# Shaping an antibody against a bacterial ABM domain

The starting design is an antibody Fv set against an ABM domain-containing protein from Bacteroidota.

Target: MTKKVFAYIWEYIVKEEYMTEFEKVYGPEGDWVQLFRKGKGYFATDLDQDMHSTNRFLTVDYWNTKEDRDNFHKKYSKEFLELDKHCERFTEQERLIGDFDTTMNRYYKM

Starting design: VH: QVQLQQPGSELVRPGASVKLSCKASGYTDTLLLLHWVKQRPGQGLEWIGNIALTNRKTNYNEKFKRKATLTVDTSSNTAYMELSSLTSEDSAVYFCTVEAFEYWGQGTSVTVSS VL: DVVMTQTPLSLPVSLGDQASISCRSSQSYLHDNYVQRVHWYLQKPGQSPKLLIYKVSILNSGVPDRFSGSGSGTDFTLKISRVEAEDLGVYFCSQRVHNPRTFGGGTKLEIK

The predicted pose of the binder on its target:
């Protein structure tokens, strides 16, 4: 079974002293996911750690549609901004890899 | 929302030390990083350093490493900055603030009087 | 240290004027997709600074839409479309790309 969703990918270069806190906040049970779950159409988040550069992480956030994610940003813009400002300390660099129309297998395949 | 409370002023003698406080409230657990910023009259802002309330890790601007010592009392959610060997160049307003500098204390005016 | 150079040092205006304040960084982070951690603050006499603009162009909560920020690389600009009395004070830019975090020297927005 396949599903089509909207996804975006961020890259983070994490400061060594904050790696544990970053993983906690950005992970699948972390503060970002807890915030995203308030939005209609939020689907899932992956946190990927680069095996060859262990301070490099990707997040992939999945939403049913781009419109759902855009509506979330409008409705929760204050909470998003406050969490983002708080999280500045964790990273040396942040880079948007891109926005994607994603075809995926269901979570059952994992 | 974060609130930061600082005493209004301190009058100290040259060569002495002073310990400034910043009491934090209204924050969510574990993520608060407190910064200290110096402003001399009519001058710009200088970042002194920061301390994480949860693990007491510090980062200092090299310029202030021998001047300032940052500590925390986790039971009272109060950060401290001790300034040592005071001179007239230490006369300034000292602010505490949080990451991204969106919430600021009112600042403590330190006057070093010879 | 990264030096943030603000111009002008003083900007006299009449209420209702447009205002433009420049901040130039001595170092750059030029790739388009990278987050530029350059922020803007307003400090009124006897008060602490207040965050106006976060990450070059994002208005902080409660900041009126007459404020805007733009720029990339080394050159950043804050604009006010119609200056009001509450906008008077000293504006600072800052950077958090390199340690230590540094501030511009300030631009005083004042009445002619």
């Amino acid at each position: 079974m396949t599903k089509k969703v909207f996804a975006y990918i961020w890259e983070y270069i994490v400061k060594e002293e904050y790696m544990t806190e970053f993983e906690k906040v950005y992970g699948p049970e972390g503060d970002w996911v807890q915030l995203f779950r308030k939005g209609k159409g939020y689907f899932a988040t992956d946190l990927d750690q680069d095996m060859h550069s262990t301070n490099r992480f990707l997040t992939v956030d999945y939403w049913n549609t781009k419109e759902d994610r855009d509506n979330f940003h409008k409705k929760y813009s204050k909470e998003f901004l406050e969490l983002d400002k708080h999280c500045e300390r964790f990273t040396e660099q942040e880079r948007l890899i891109g926005d994607f129309d994603t075809t995926m297998n269901r979570y059952y395949k994992m | 929302q974060v609130q930061l409370q600082q005493p209004g002023s301190e009058l100290v003698r040259p060569g002495a030390s002073v310990k400034l406080s910043c009491k934090a409230s209204g924050y969510t657990d574990t993520l608060l990083l407190l910064h200290w910023v110096k402003q001399r009259p009519g001058q710009g802002l200088e970042w002194i350093g920061n301390i994480a309330l949860t693990n007491r890790k510090t980062n200092y601007n090299e310029k202030f490493k021998r001047k300032a010592t940052l500590t925390v009392d986790t039971s009272s959610n109060t950060a401290y900055m001790e300034l040592s060997s005071l001179t007239s160049e230490d006369s300034a307003v000292y602010f505490c603030t949080v990451e991204a500098f969106e919430y600021w204390g009112q600042g403590t005016s330190v006057t070093v009087s010879s | 240290d990264v030096v943030m150079t603000q111009t002008p040092l003083s900007l006299p205006v009449s209420l209702g004027d447009q205002a433009s304040i420049s901040c130039r960084s001595s170092q750059s982070y030029l790739h388009d997709n990278y987050v530029q951690r350059v922020h803007w603050y307003l400090q009124k006499p006897g008060q602490s600074p207040k965050l106006l603009i976060y990450k070059v162009s994002i208005l902080n909560s409660g900041v009126p839409d007459r404020f805007s920020g733009s720029g990339s690389g080394t050159d950043f600009t804050l604009k006010i479309s119609r200056v009001e009395a509450e906008d008077l004070g000293v504006y600072f830019c800052s950077q958090r790309v390199h340690n230590p975090r540094t501030f511009g020297g300030g631009t005083k927005l004042e009445i002619k």

Numbering runs sequentially along each chain, not by an antibody convention. The heavy chain sits against the target's E17 and the helical stretch from E82 to R89. The light chain shares that helix, surrounding E88, and its first loop pairs with the target strand at E94 and L96. All complexes here are models, so every binding outcome is a prediction rather than a measurement.

## 1. The third heavy-chain loop

What follows from heavy-chain E to K at position 99, A to H at 100 and E to W at 102? The first touches target E88 and R89, and the others rest on K85.

The candidate ranks far lower than the start, which remains the incumbent. No reliable pose emerges, so contacts cannot explain the loss.

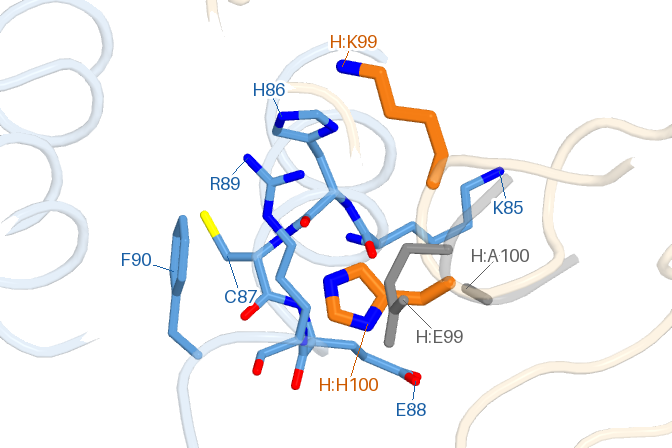
Heavy-chain A to H at 100 and E to K at 99, overlaid on the earlier pose near target K85, E88 and R89, with old side chains gray, new ones orange and the target blue. In every panel, a dashed line is a polar contact in that particular model; the description keeps to bonds found in a majority of the models.

## 2. Both first loops

Heavy-chain L33 lies against target R89, and light-chain Y34 against Q93 and R95. How do L to D at position 33 and Y to I at 34 fare?

This pair ranks far higher and becomes the incumbent. The aspartate forms a salt bridge with target R89 and hydrogen-bonds to Y18, while the isoleucine keeps the tyrosine's partners. Charge pairing plausibly helps, though neither edit is tested alone.

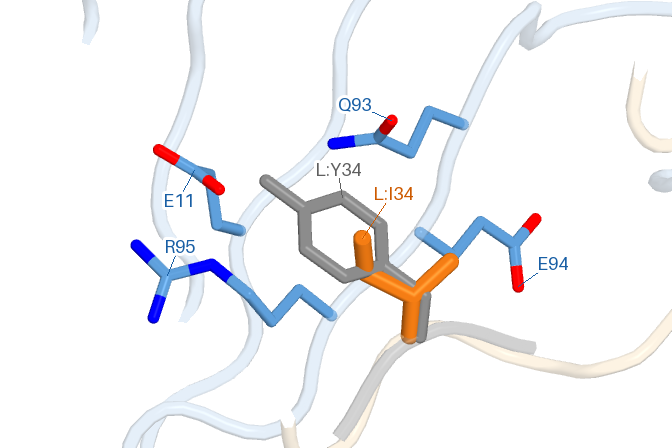
Light-chain Y to I at 34, beside target Q93 and R95.

## 3. Around target Y18 and R95

Heavy-chain L32 meets target Y18, H86, R89 and F90, and heavy-chain A52 meets E17. What if they go from L to Q and A to Y, with light-chain I to S at position 34, against target Q93 and R95?

The set is predicted to be very damaging. The tyrosine adds target Y18, but the glutamine keeps only Y18 and the serine merely grazes the strand. Lost nonpolar packing may be responsible.

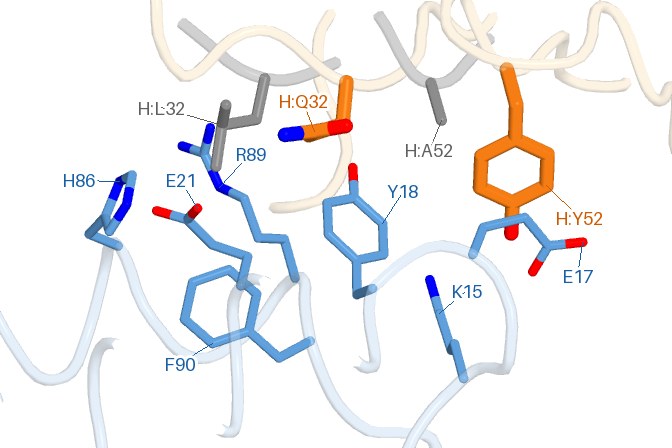
Heavy-chain L to Q at 32 and A to Y at 52, near target E17, Y18 and F90.

## 4. Threonine and arginine

Light-chain R37 forms salt bridges with target E88 and E94 and hydrogen bonds with T91 and E92. What does R to Q there do, alongside heavy-chain T to S at position 30, which brushes target H86 and R89?

The candidate ranks far lower. The glutamine reaches only target E88, and the serine has no lasting contact. Losing the arginine's network probably costs most.

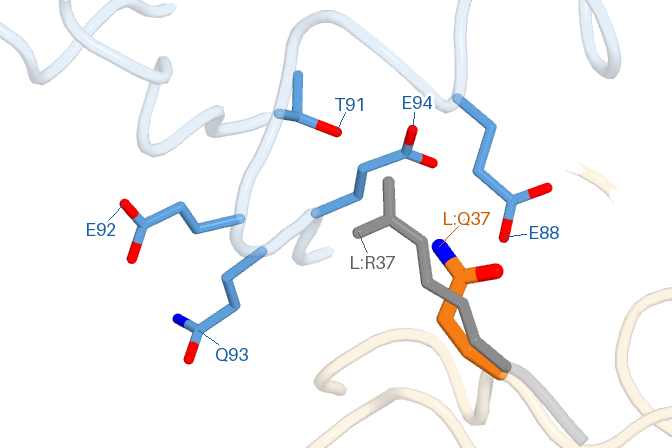
Light-chain R to Q at 37, near target E88, T91 and E94.

## 5. Along the strand

Consider light-chain N to T at position 33, which bonds to target L96, and R to L at 37, between target E88 and E94. Where does this land?

It lands lower than the incumbent. The threonine preserves backbone pairing but drops the other hydrogen bond to target L96. The leucine touches only E88, perhaps too little to replace the arginine.

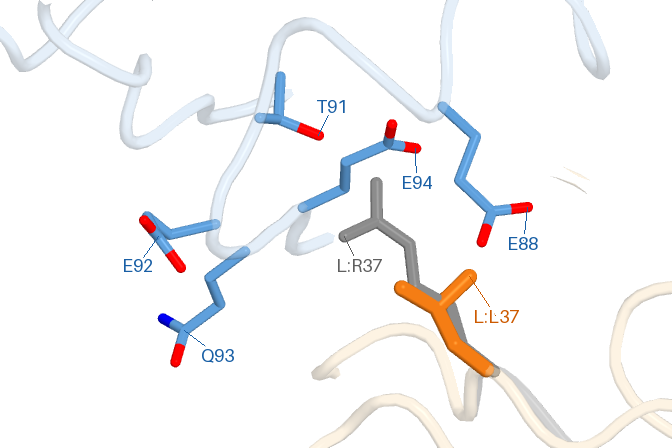
Light-chain R to L at 37, near target E88 and E94.

## 6. Polar side chains

Heavy-chain T30 brushes target H86 and R89, and heavy-chain E102 brushes K85. What happens with T to Q and E to Q there, plus light-chain R to S at position 37, the partner of target E88 and E94?

The prediction is heavily damaging. Heavy-chain Q102 hydrogen-bonds to target K85, but the serine loses steady contact, and heavy-chain D33 loses its bridge to R89. Those losses likely outweigh the gain.

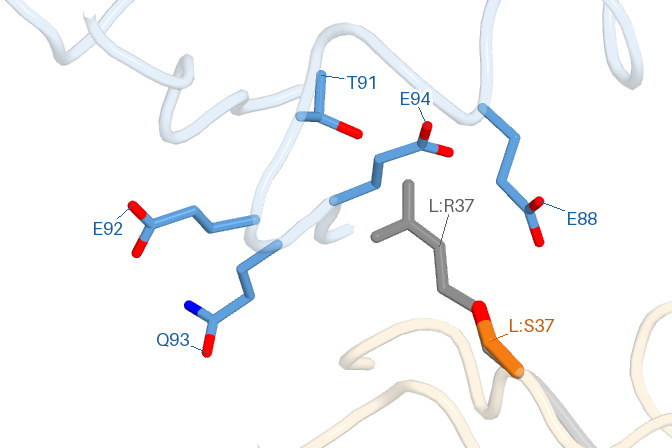
Light-chain R to S at 37, near target E88, T91 and E94.

## 7. Larger side chains

Take heavy-chain T to F at position 54, on target E17 and Y18. Add light-chain I to R at 34, on target Q93 and R95, and N to W at 60, bonded to target K85. What results?

The candidate ranks far lower, with no dependable pose. Crowding or repulsion from target R95 is possible, but no contacts confirm either.

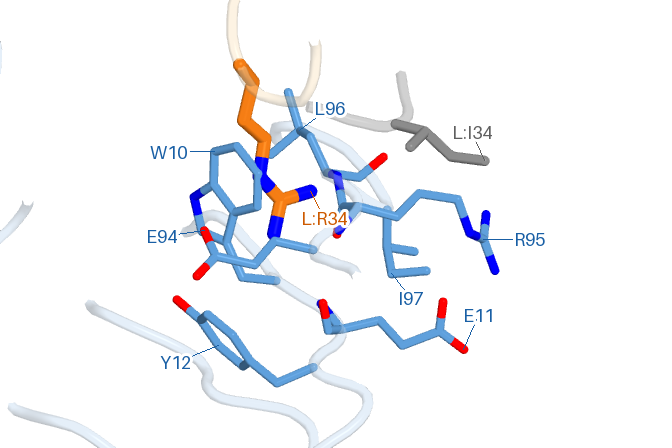
Light-chain I to R at 34, overlaid on the earlier pose near target E94, R95 and L96.

## 8. Light-chain charges

Light-chain H31 has no steady partner, R37 bridges target E88 and E94, and R96 bonds to the target backbone at E88 and T91. How do H to D, R to F and R to K at these positions compare?

Together they rank higher and are carried forward. The aspartate forms a salt bridge with target R95, and the lysine with E88. The phenylalanine covers both E88 and E94, which glutamine, leucine and serine did not. That reach, with the new charge pairs, may offset the arginine's loss.

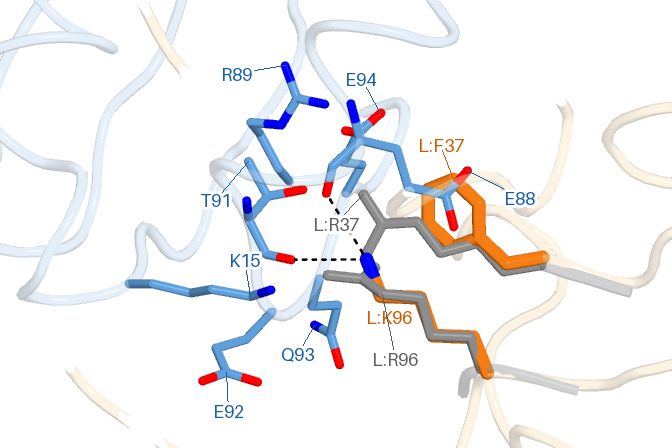
Light-chain R to F at 37 and R to K at 96, near target K15, E88 and E94.

## 9. The edges of the site

Heavy-chain L31 lacks steady contact, heavy-chain E102 grazes target K85, and light-chain L59 grazes L81. What comes of L to H, E to F and L to I, respectively?

The candidate falls far lower. The histidine gains target E21 and R89, and the phenylalanine packs on K85 and E88, though heavy-chain T54 leaves Y18. These contacts do not explain so large a drop.

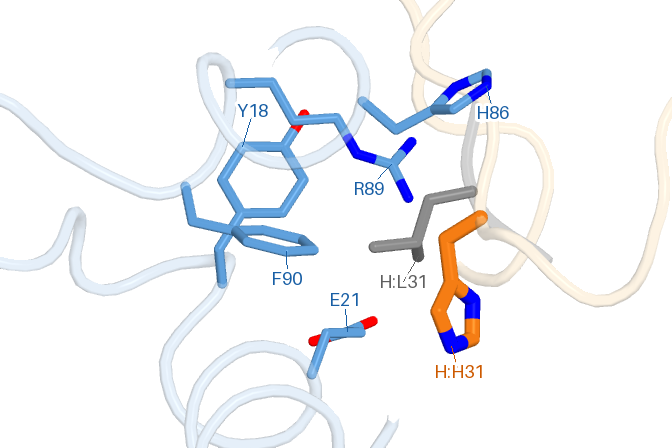
Heavy-chain L to H at 31, near target E21 and R89.

## 10. Aspartate and threonine

Heavy-chain E99 bridges to target K15 and touches R89 and the like-charged E88. What about E to D there, with light-chain P to T at position 100, which has no steady contact?

The pair is predicted to be advantageous and becomes the incumbent. The aspartate bridges to target R89, while heavy-chain D33 picks up K15. The shorter acid probably eases repulsion from E88, though the threonine could contribute indirectly.

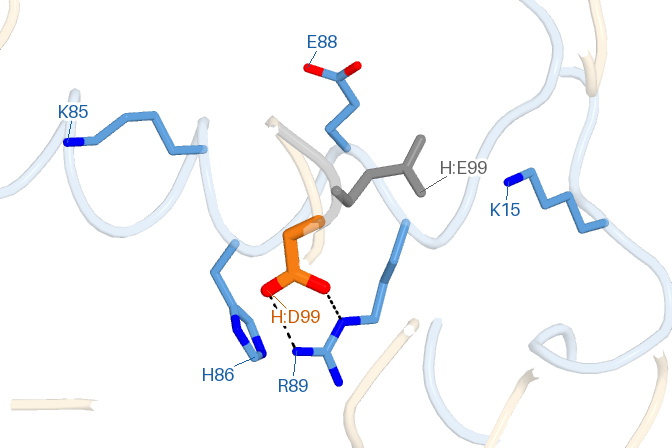
Heavy-chain E to D at 99, near target K15, E88 and R89.

## 11. Hydroxyl groups

Heavy-chain E102 rests on target K85, and light-chain F37 on E88 and E94. How do E to S and F to Y affect the ranking?

The candidate ranks lower, although the tyrosine adds hydrogen bonds to target E94 and the serine still touches K85. Heavy-chain contacts with target E17 and Y18 thin out, which may matter, but the cause is unclear.

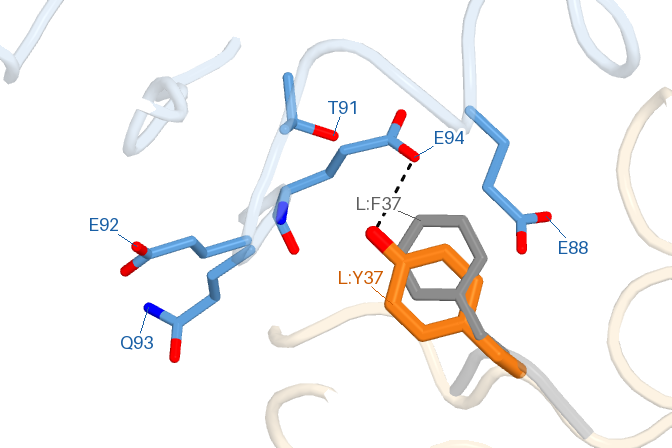
Light-chain F to Y at 37, beside target E88 and E94.

## 12. Near target K15 and E17

Heavy-chain N55 touches target E17, light-chain H98 skims E92 and Q93, and light-chain R101 bridges to E88. What do N to L, H to G and R to Y bring?

This candidate ranks higher and takes over. The leucine stays on target E17, the glycine makes only faint contact, and the tyrosine hydrogen-bonds to K15. Heavy-chain D29 now bonds to target H86, and heavy-chain E102 bridges to K85. Less positive charge near K15 may help, but the credit cannot be divided.

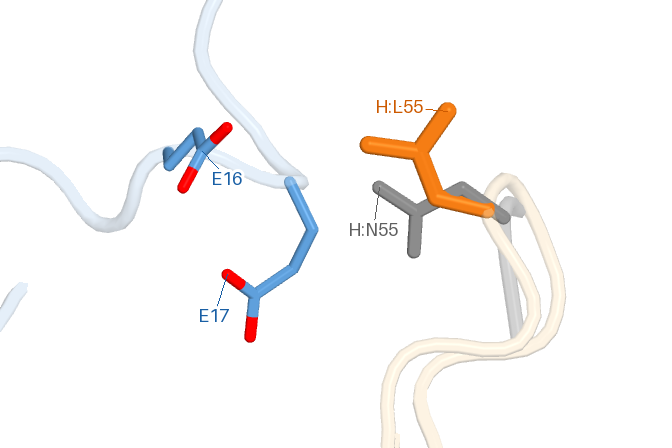
Heavy-chain N to L at 55, beside target E16 and E17.

## 13. Near target K85 and E88

Light-chain N60 bonds to target K85, and light-chain K96 to the backbone of target E88 and T91. Where do N to D and K to R leave the design?

They are predicted to be damaging. The new residues bridge to target K85 and E88, but the aspartate sits near the like-charged E82, and heavy-chain E102 loses K85. The binder's acids may be competing for that lysine.

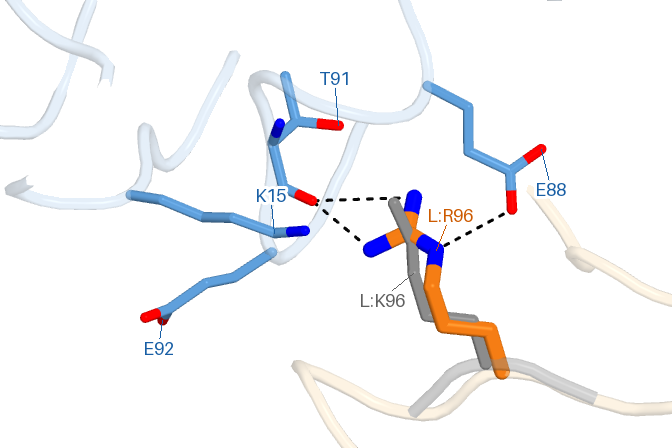
Light-chain K to R at 96, near target K15, E88 and T91.

## 14. Beside target R89

Heavy-chain Y27 just reaches target R89, and heavy-chain D99 forms a salt bridge with it. What is the effect of Y to W and D to Q?

The pair is predicted to be tolerated, ranking about level, and the incumbent stays. The tryptophan has no steady partner, and the glutamine packs on target K85 and H86. The bridge therefore seems replaceable.

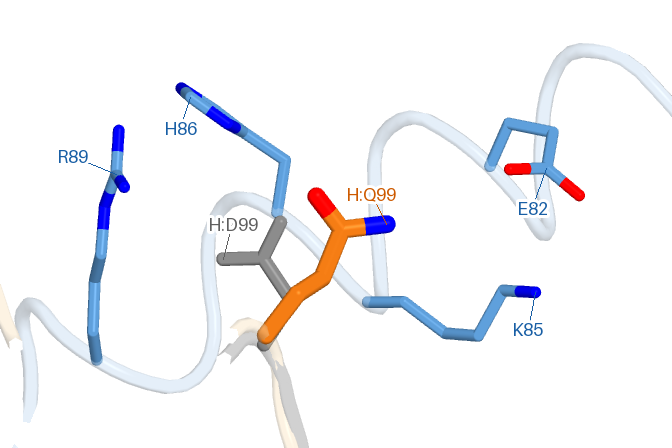
Heavy-chain D to Q at 99, near target K85, H86 and R89.

## 15. Across helix and strand

Light-chain V35 packs on target W10 and E94. Light-chain Y54 lies along the helix, bonding to target D84 and E88, and light-chain K96 bonds to target E88 and T91. How do V to R, Y to W and K to S fare?

They rank far lower. The arginine bridges to target D84 and E94, but the tryptophan keeps only packing and the serine hardly reaches E88. Lost hydrogen bonds around E88 are a likely cause.

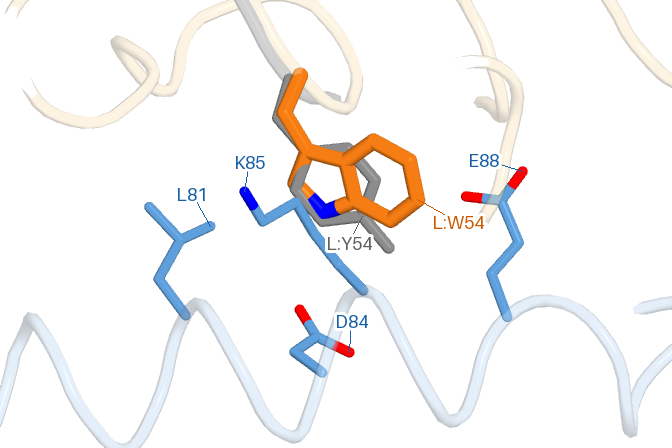
Light-chain Y to W at 54, against target L81, D84, K85 and E88.

## 16. Longer side chains

Heavy-chain D29 hydrogen-bonds to target H86, and light-chain I58 packs on L81. What follows from D to E and I to M?

The ranking is essentially unchanged, and the incumbent stands. Both keep their partners, suggesting room for similar chemistry.

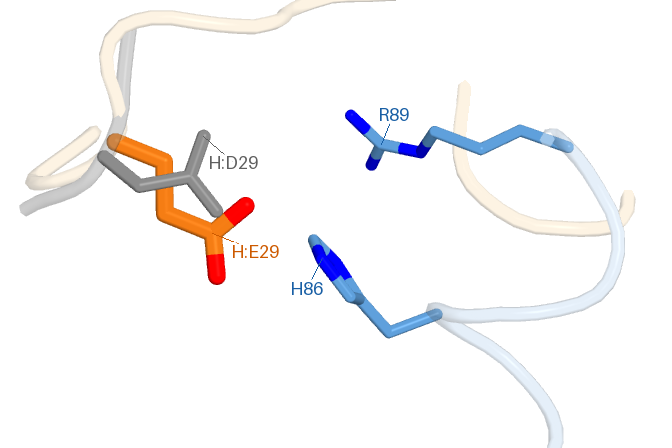
Heavy-chain D to E at 29, near target H86 and R89.

## What this target wants

The best design is candidate 12, which includes the edits of candidates 2, 8 and 10 and ranks far higher than the start.

Final design: VH: QVQLQQPGSELVRPGASVKLSCKASGYTDTLLDLHWVKQRPGQGLEWIGNIALTLRKTNYNEKFKRKATLTVDTSSNTAYMELSSLTSEDSAVYFCTVDAFEYWGQGTSVTVSS VL: DVVMTQTPLSLPVSLGDQASISCRSSQSYLDDNIVQFVHWYLQKPGQSPKLLIYKVSILNSGVPDRFSGSGSGTDFTLKISRVEAEDLGVYFCSQKVGNTYTFGGGTKLEIK

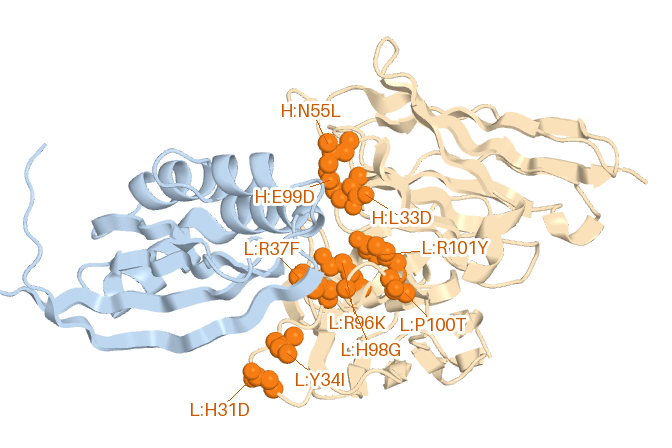
The final complex, with the target pale blue, the binder pale orange and side chains that differ from the start as orange spheres.

The predictions favor acids facing the target's basic residues: heavy-chain D33 near K15 and R89, heavy-chain E102 at K85, and light-chain D31 at R95. Heavy-chain position 99 accepts aspartate or, apparently, glutamine.

Along the target strand, they favor backbone pairing through light-chain N33 and V35, nonpolar I34, and F37 spanning target E88 and E94. Light-chain Y54 and K96 hold the target helix through hydrogen bonds, light-chain Y101 meets target K15, and heavy-chain L32 supports the contact with target Y18.

They disfavor side chains at light-chain 37 that reach no farther than target E88, serine at light-chain 34 or 96, an added acid near target E82, and several bulky replacements at once. Because edits come in groups, each preference is an inference, and extra contacts alone do not ensure better predicted binding.